Engineer: The target is a DUF2262 domain-containing protein from Planctomycetia: MWPFNRSQSNKPVPKIQINDVQVVWQDVLNGHWELSYGEILYTLYDNPIFDVSLINELPIVSQWIADLRPQIEEEIKKQLEGWAEWTGDYDLVVVDVSNLIEKREVELSYAHENWADLGINLIVAEGKILSSETGD

The starting nanobody binder is: ELQLVESGGGLVQAGGSLTVSCAASGRRDYVLEIGWSRQAPGKERELVAVIMKGGRIKYADTVKGRFTISRDNAKNTLYLQMNSLKPEDTAMYYCAAVLVRGQIPPYWGQGTQVTVSG

Folding the sequences together gives this model.
């Protein structure tokens, strides 16, 4: 018989729709907010109190990503060298906005089925990529 | 459909060590989090250790310094090495995953019992 955690099963998952953003508290493991805006998933960690003003920042971050597209693609291509072939295909999996309010930085996580388990994480701010790293 | 199967639980003396494993099978999407929780009788389930996207690891304060989480992506297996075990660590240990897409019910294993005597 499946042992079931009664406290998790008995709590409704908080779900709020604010304008074009769906906000969900995900509490399976670490606990974090998930915000869906456009076709991008944003995550907010280590902030159990949700600041609604973050909602207004998601379109701005989305524009940062769009404006950096050529630089992002070049950085992905560089990070793939020696690991996988660059085919022009990549998926933005998630955007971590945990440092957006205080530092004006976000982390973009990229992956693709052709990269096996390789992920590429970029720290970006308005108009620039601050750092990049790979993880396996 | 992703499936998680825990193994490696058992009876161990206080101060001893034990490793539990979680084998993942089936098709998987990008994993946001994968980790371990535990539940002792009469208590709420609590986080033990988690690997988040990008490899960032967090531990519950009660296990920090004694437990180590690791992952072998080639074998699709998650590990929890437990050292300096205490009777308070006695619990059912569950593997769980949070995926990017379509994840409403949690993916949980059936659990493996760890019992620390003495």
């Amino acid at each position: 018989m499946w042992p079931f955690n009664r406290s998790q099963s008995n709590k409704p998952v908080p779900k709020i729709q604010i304008n074009d953003v769906q906000v969900v508290w995900q509490d399976v493991l670490n606990g974090h907010w998930e915000l869906s805006y456009g076709e991008i998933l944003y995550t907010l960690y280590d902030n159990p109190i949700f600041d609604v003003s973050l909602i207004n920042e998601l379109p701005i971050v989305s524009q940062w990503i769009a404006d950096l597209r050529p630089q992002i693609e070049e950085e992905i291509k560089k990070q793939l060298e020696g690991w996988a072939e660059w085919t022009g295909d990549y998926d933005l999996v998630v955007v971590d906005v945990s440092n957006l309010i205080e530092k004006r930085e976000v982390e973009l996580s990229y992956a693709h089925e052709n990269w096996a388990d390789l992920g590429i994480n970029l720290i970006v701010a308005e108009g620039k990529i601050l750092s990049s790293e790979t993880g396996d | 459909e992703l499936q998680l199967v825990e193994s490696g639980g058992g009876l161990v003396q206080a101060g001893g060590s034990l490793t539990v494993s979680c084998a993942a099978s089936g098709r998987r999407d990008y994993v946001l989090e994968i980790g371990w929780s535990r539940q002792a009788p009469g208590k709420e389930r609590e986080l033990v250790a988690v690997i988040m996207k990008g490899g960032r690891i967090k531990y519950a304060d009660t296990v920090k310094g004694r437990f180590t989480i690791s992952r072998d992506n080639a074998k699709n297996t998650l590990y929890l090495q437990m050292n300096s075990l205490k009777p308070e660590d006695t619990a059912m240990y569950y593997c769980a995953a949070v995926l990017v897409r379509g994840q409403i019910p949690p993916y949980w294993g059936q659990g493996t019992q760890v019992t620390v005597s003495g």

Analyst: All structures and binding outcomes here are computed, not measured.

Engineer: Binder Met52 touches target Asn30 and Tyr45, and binder Lys58 bonds to target Asn30 and Asp46. Is p.Met52Asn/p.Lys58Asn predicted tighter, looser or the same?

Analyst: Looser, so the start remains the reference. The binder shifts, and its asparagines touch target Tyr45 and Asn30. Losing the lysine's hydrogen bond and salt bridge may contribute.

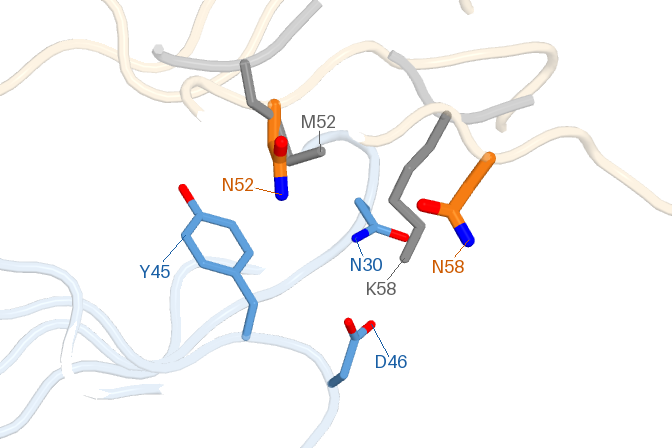
Swaps p.Met52Asn/p.Lys58Asn, old side chains gray and new orange, with target Asn30, Tyr45 and Asp46 in blue. Dashes in these pictures mark polar contacts in a single prediction; the text goes by what most predictions agree on, which may be fewer bonds.

Engineer: Binder Arg56 grazes target Tyr45, and binder Val98 rests against target Gln26 and Val28. Would dropping p.Arg56Met/p.Val98Ser mean missing a better binder?

Analyst: No, predicted binding declines. No reliable placement emerges, possibly because serine removes hydrophobic packing.

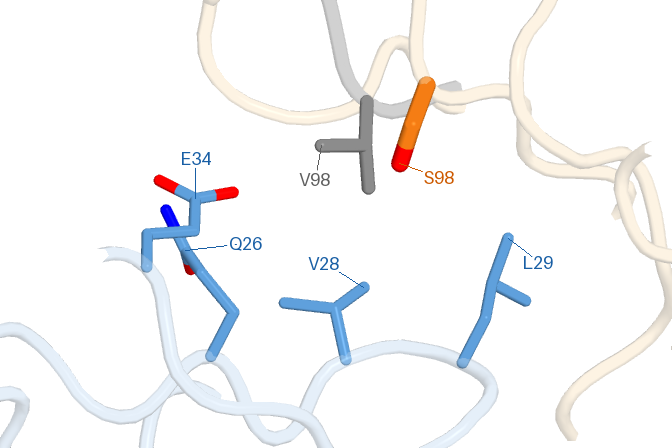
Swap p.Val98Ser with target Gln26 and Val28.

Engineer: Binder Tyr30 and Leu32 touch target Val93 and Val94, respectively. How does p.Tyr30Asp/p.Leu32Arg change affinity?

Analyst: It is predicted to fall. The aspartate finds no lasting partner, while the arginine bonds to target His32 and Glu34. Lost tyrosine packing and binder Lys53's broken salt bridges may outweigh that.

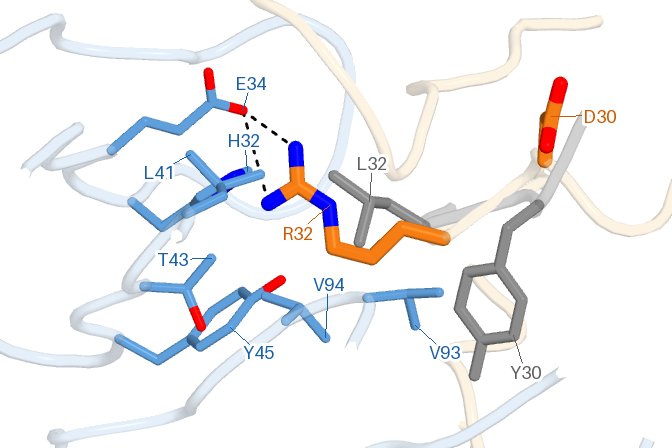
Swaps p.Tyr30Asp/p.Leu32Arg with target His32, Glu34, Val93 and Val94.

Engineer: Binder Glu33 touches target Leu29 and hydrogen-bonds to target His32 and Asn30's backbone. Would p.Glu33His/p.Met52Leu, also replacing the methionine on target Asn30 and Tyr45, lose grip?

Analyst: Yes, its modelled grip loosens. The binder moves, and both new residues touch target Tyr45. Histidine makes neither hydrogen bond, a likely cost.

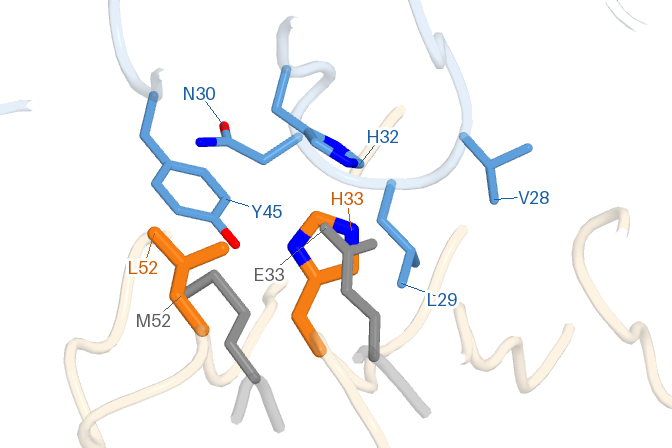
Swaps p.Glu33His/p.Met52Leu with target Asn30, His32 and Tyr45.

Engineer: What is the verdict on p.Leu32Arg/p.Arg56Phe, where the old residues touch target Val94 and graze target Tyr45?

Analyst: Looser, by prediction. The new arginine pairs with target Asp46 and Asp96, while phenylalanine lacks a steady partner. The binder shifts and its Glu33 loses contacts, perhaps outweighing the new bridges.

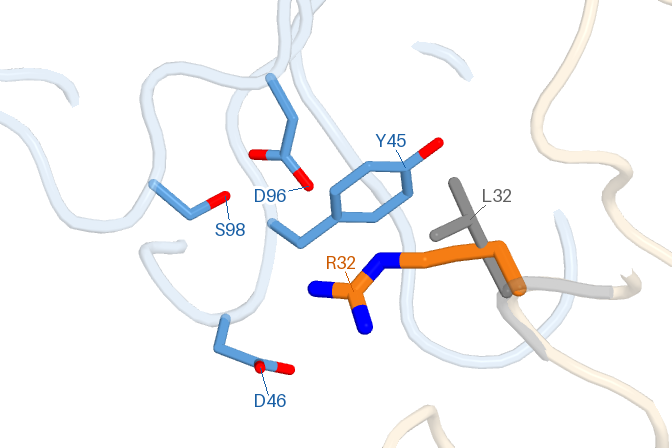
Swap p.Leu32Arg, the old binder overlaid on the new pose, with target Tyr45, Asp46 and Asp96.

Engineer: Variant p.Glu33Gln/p.Arg56Lys replaces the glutamate bonded to target Asn30 and His32 and the arginine near target Tyr45. Would skipping it forfeit a better binder?

Analyst: Yes, predicted binding improves, making it the reference. In a shifted pose, glutamine keeps both hydrogen bonds and adds packing against target Asn30, while lysine has no stable contact. A neutral amide may suit this site, though neither swap is isolated.

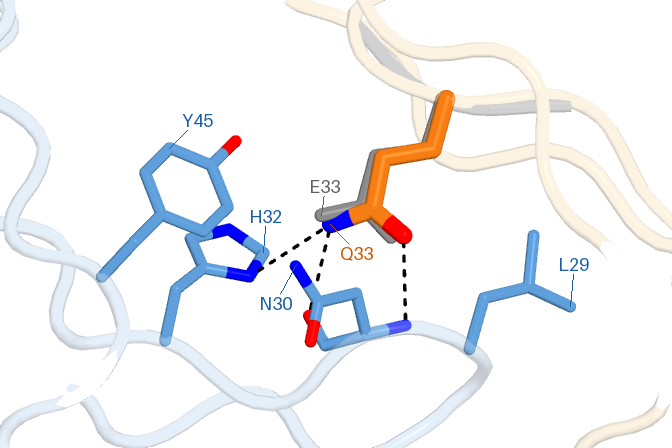
Swap p.Glu33Gln with target Leu29, Asn30 and His32.

Engineer: Binder Gln33 now holds those bonds, and binder Val98 touches target Val28. What does p.Gln33His/p.Val98Tyr do to affinity?

Analyst: Predicted affinity drops sharply. There is no dependable pose, so crowding by the rings is only a guess.

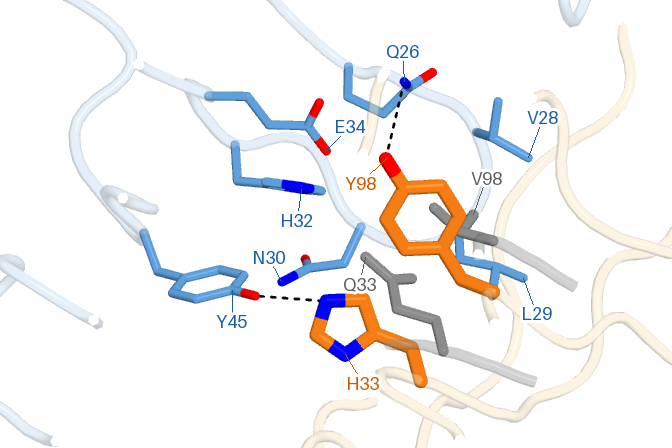
Swaps p.Gln33His/p.Val98Tyr with target Val28, Asn30 and His32.

Engineer: Binder Arg27 has no regular partner, and binder Leu32 meets target Val94. Would p.Arg27Ser/p.Leu32Asp loosen the grip?

Analyst: Yes, in the prediction. Serine stays unengaged, and aspartate hydrogen-bonds to target Tyr45, probably a poor exchange for hydrophobic contact near the target's acidic residues.

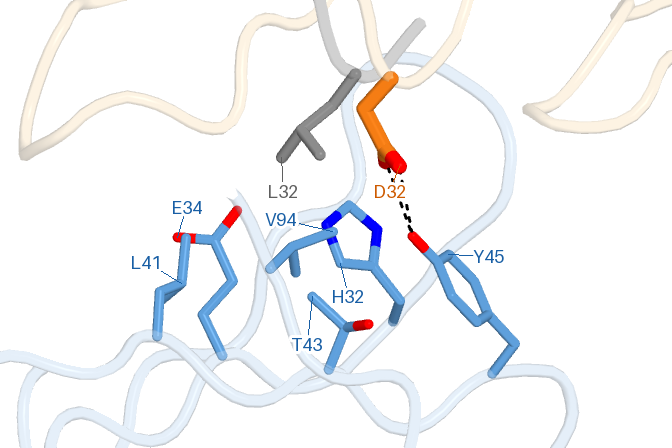
Swap p.Leu32Asp with target Glu34, Tyr45 and Val94.

Engineer: Binder Gln103 brushes target Gln22, and binder Pro106 sits against target Val28. Is p.Gln103Thr/p.Pro106Ala tighter, looser or the same?

Analyst: Predicted tighter, and it becomes the reference. Alanine keeps proline's contact, threonine has no steady one, and binder Ile104 gains target Glu34 and Leu41. Removing proline may let the CDR3 loop settle differently.

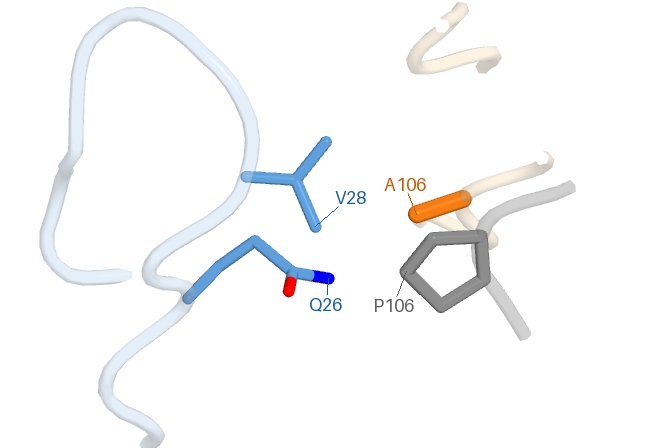
Swap p.Pro106Ala with target Gln26 and Val28.

Engineer: Binder Leu32 now just skims the target. Binder Lys53 touches target Val94 and Ser109 and bridges to target Asp96 and Glu107. How does p.Leu32Met/p.Lys53Tyr affect affinity?

Analyst: Computed affinity falls steeply. Both new residues touch target Val94, but the lysine's bridges go and the binder shifts, losing contacts at its Arg28 and Ile104. Those losses may add up.

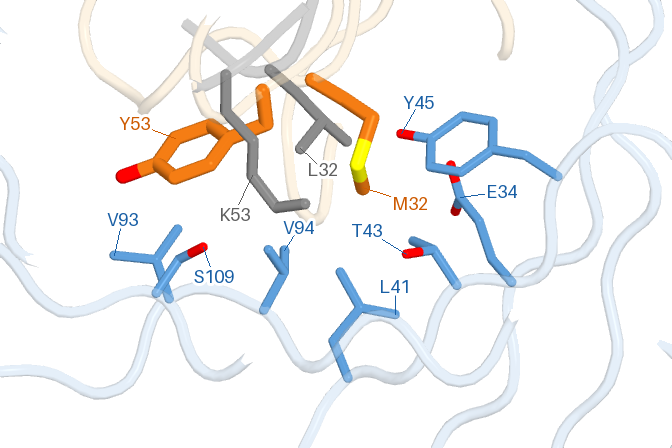
Swaps p.Leu32Met/p.Lys53Tyr with target Thr43, Val93, Val94 and Ser109.

Engineer: Binder Arg28 forms a salt bridge with target Asp117, while binder Gly102 is unengaged. Would p.Arg28Glu/p.Gly102Asp lose grip?

Analyst: Yes, that is the prediction. The binder shifts, and neither acid finds a lasting partner. Added negative charge may suit this acidic target poorly.

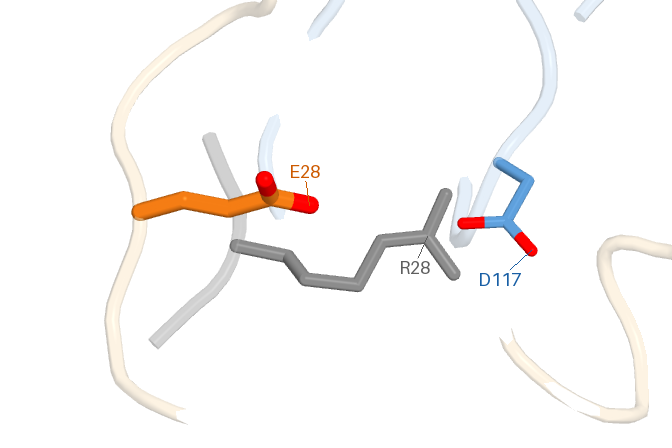
Swap p.Arg28Glu with target Asp117.

Engineer: Would p.Lys53Phe/p.Arg101Lys weaken the hold? It replaces the bridging lysine and an unengaged arginine.

Analyst: No, the modelled hold is about the same, so the reference stays. Phenylalanine touches target Val93, Val94 and Ser109, and the new lysine stays free. Binder Tyr30 gains target Asp91, perhaps offsetting lost salt bridges.

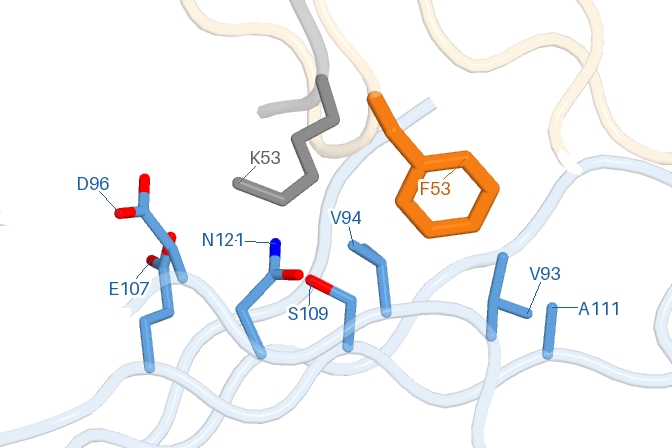
Swap p.Lys53Phe with target Val93, Val94 and Ser109.

Engineer: Give a verdict on p.Arg28Glu/p.Lys53Phe, which replaces the partners of target Asp117, Asp96 and Glu107.

Analyst: Predicted binding is about the same, and it isn't carried forward. Glutamate goes unpaired, while phenylalanine meets target Val93 and Ser109. Binder Tyr30 again gains target Asp91, possibly compensating.

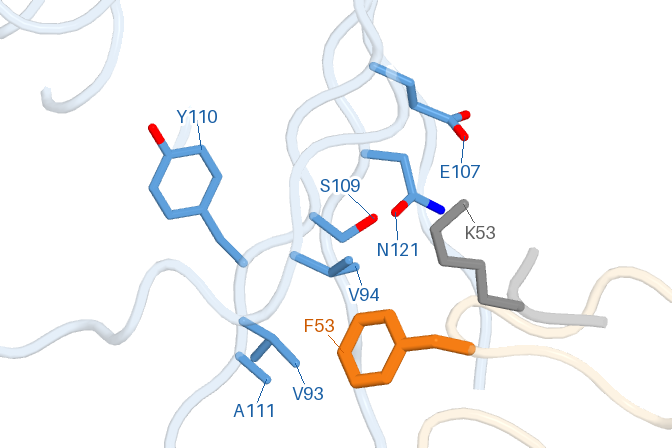
Swap p.Lys53Phe with target Val93 and Ser109.

Engineer: Binder Met52 touches target Tyr45, and binder Gly54 skims target Asn121 and Glu133. Would dropping p.Met52Trp/p.Gly54Ser mean missing an improvement?

Analyst: No, predicted binding is far weaker. No trustworthy pose emerges; this part of CDR2 may lack room for larger residues.

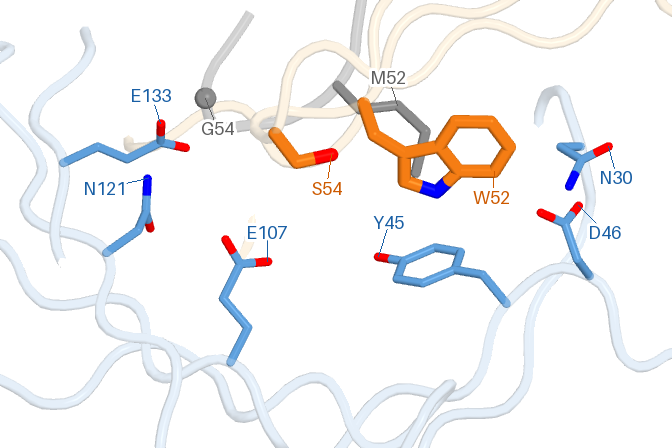
Swaps p.Met52Trp/p.Gly54Ser with target Tyr45, Asn121 and Glu133.

Engineer: How does affinity respond to p.Gln33Trp/p.Gly54Asn, replacing that glycine and the glutamine bonded to target Asn30 and His32?

Analyst: It is expected to fall greatly. The placement is uncertain, but lost hydrogen bonds or added bulk could be responsible.

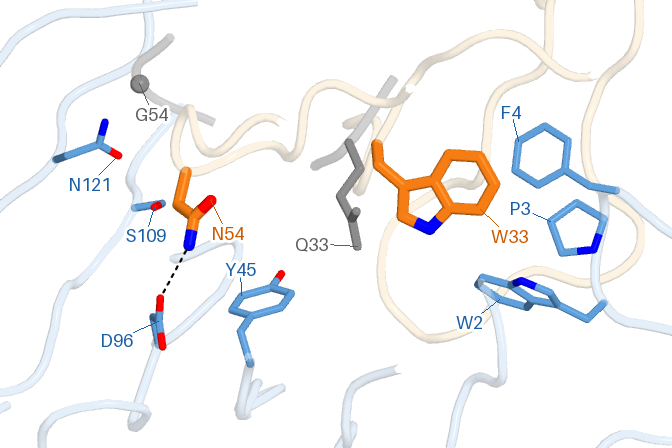
Swaps p.Gln33Trp/p.Gly54Asn with target Tyr45, Asp96 and Asn121.

Engineer: Binder Lys53 still bridges to target Asp96 and Glu107, and binder Pro105 lacks a steady contact. Would p.Lys53Phe/p.Pro105Thr lose grip?

Analyst: No, its predicted grip tightens, and it becomes the reference. Phenylalanine lies against target Val93, Ser109, Tyr110, Ala111, Gly119 and Asn121, its backbone hydrogen-bonding to the last. Binder Tyr30 gains target Asp91 and His112. Threonine stays unengaged but may help indirectly, since the earlier p.Lys53Phe variants only break even.

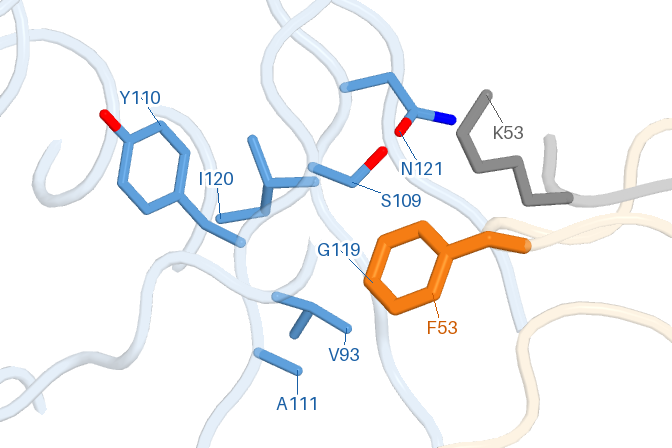
Swap p.Lys53Phe with target Val93, Tyr110, Ala111 and Asn121.

Engineer: Binder Arg28 pairs with target Asp117, and binder Ala106 touches target Val28. Is p.Arg28Ser/p.Ala106Ser tighter, looser or the same?

Analyst: About the same by prediction, so the reference stands. Binder Ser106 keeps alanine's contact while Ser28 goes unpaired, suggesting that salt bridge is dispensable.

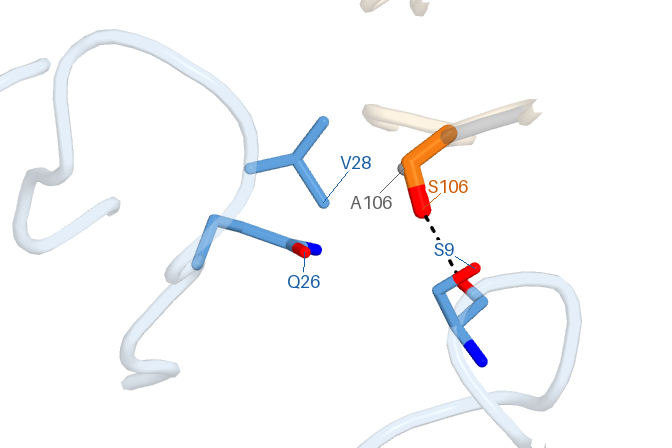
Swap p.Ala106Ser with target Gln26 and Val28.

Engineer: Which design is best overall?

Analyst: The one carrying p.Glu33Gln/p.Lys53Phe/p.Arg56Lys/p.Gln103Thr/p.Pro105Thr/p.Pro106Ala, with a confidently modelled interface and far better predicted binding than the start: ELQLVESGGGLVQAGGSLTVSCAASGRRDYVLQIGWSRQAPGKERELVAVIMFGGKIKYADTVKGRFTISRDNAKNTLYLQMNSLKPEDTAMYYCAAVLVRGTITAYWGQGTQVTVSG

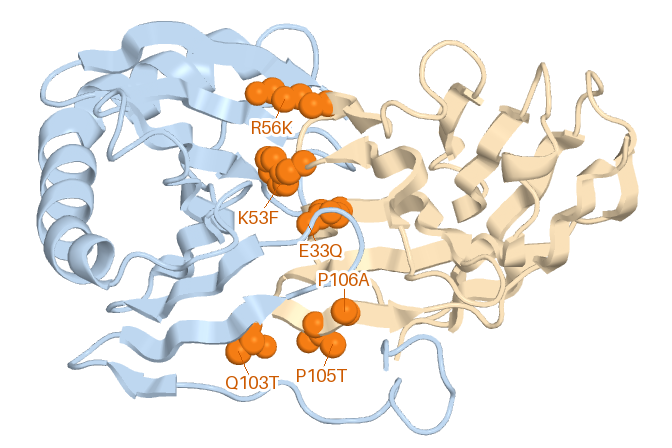
The final complex, target pale blue and binder pale orange, with side chains that differ from the start as orange spheres.

Engineer: What does this target want from a binder?

Analyst: The predictions favor hydrophobic cover for target loop residues Val28 and Leu29, supplied by binder Leu47, Val50, Ala96, Val98, Ala106 and Trp108. Alongside, they favor a neutral amide at binder position 33, bonding to target Asn30 and His32. On the target's strands around Val93 and Ala111, they favor the aromatic rings of binder Tyr30 and Phe53, the latter accompanied by Thr105. In the final model, positively charged binder Arg45, Lys56 and Lys58 pair with target acids, including Asp27, Glu107 and Asp46, respectively.

On the binder, they lean against rings at 33, charge at 32, replacing Val98 and enlarging Gly54. Every swap comes paired with another, so these preferences remain inferences.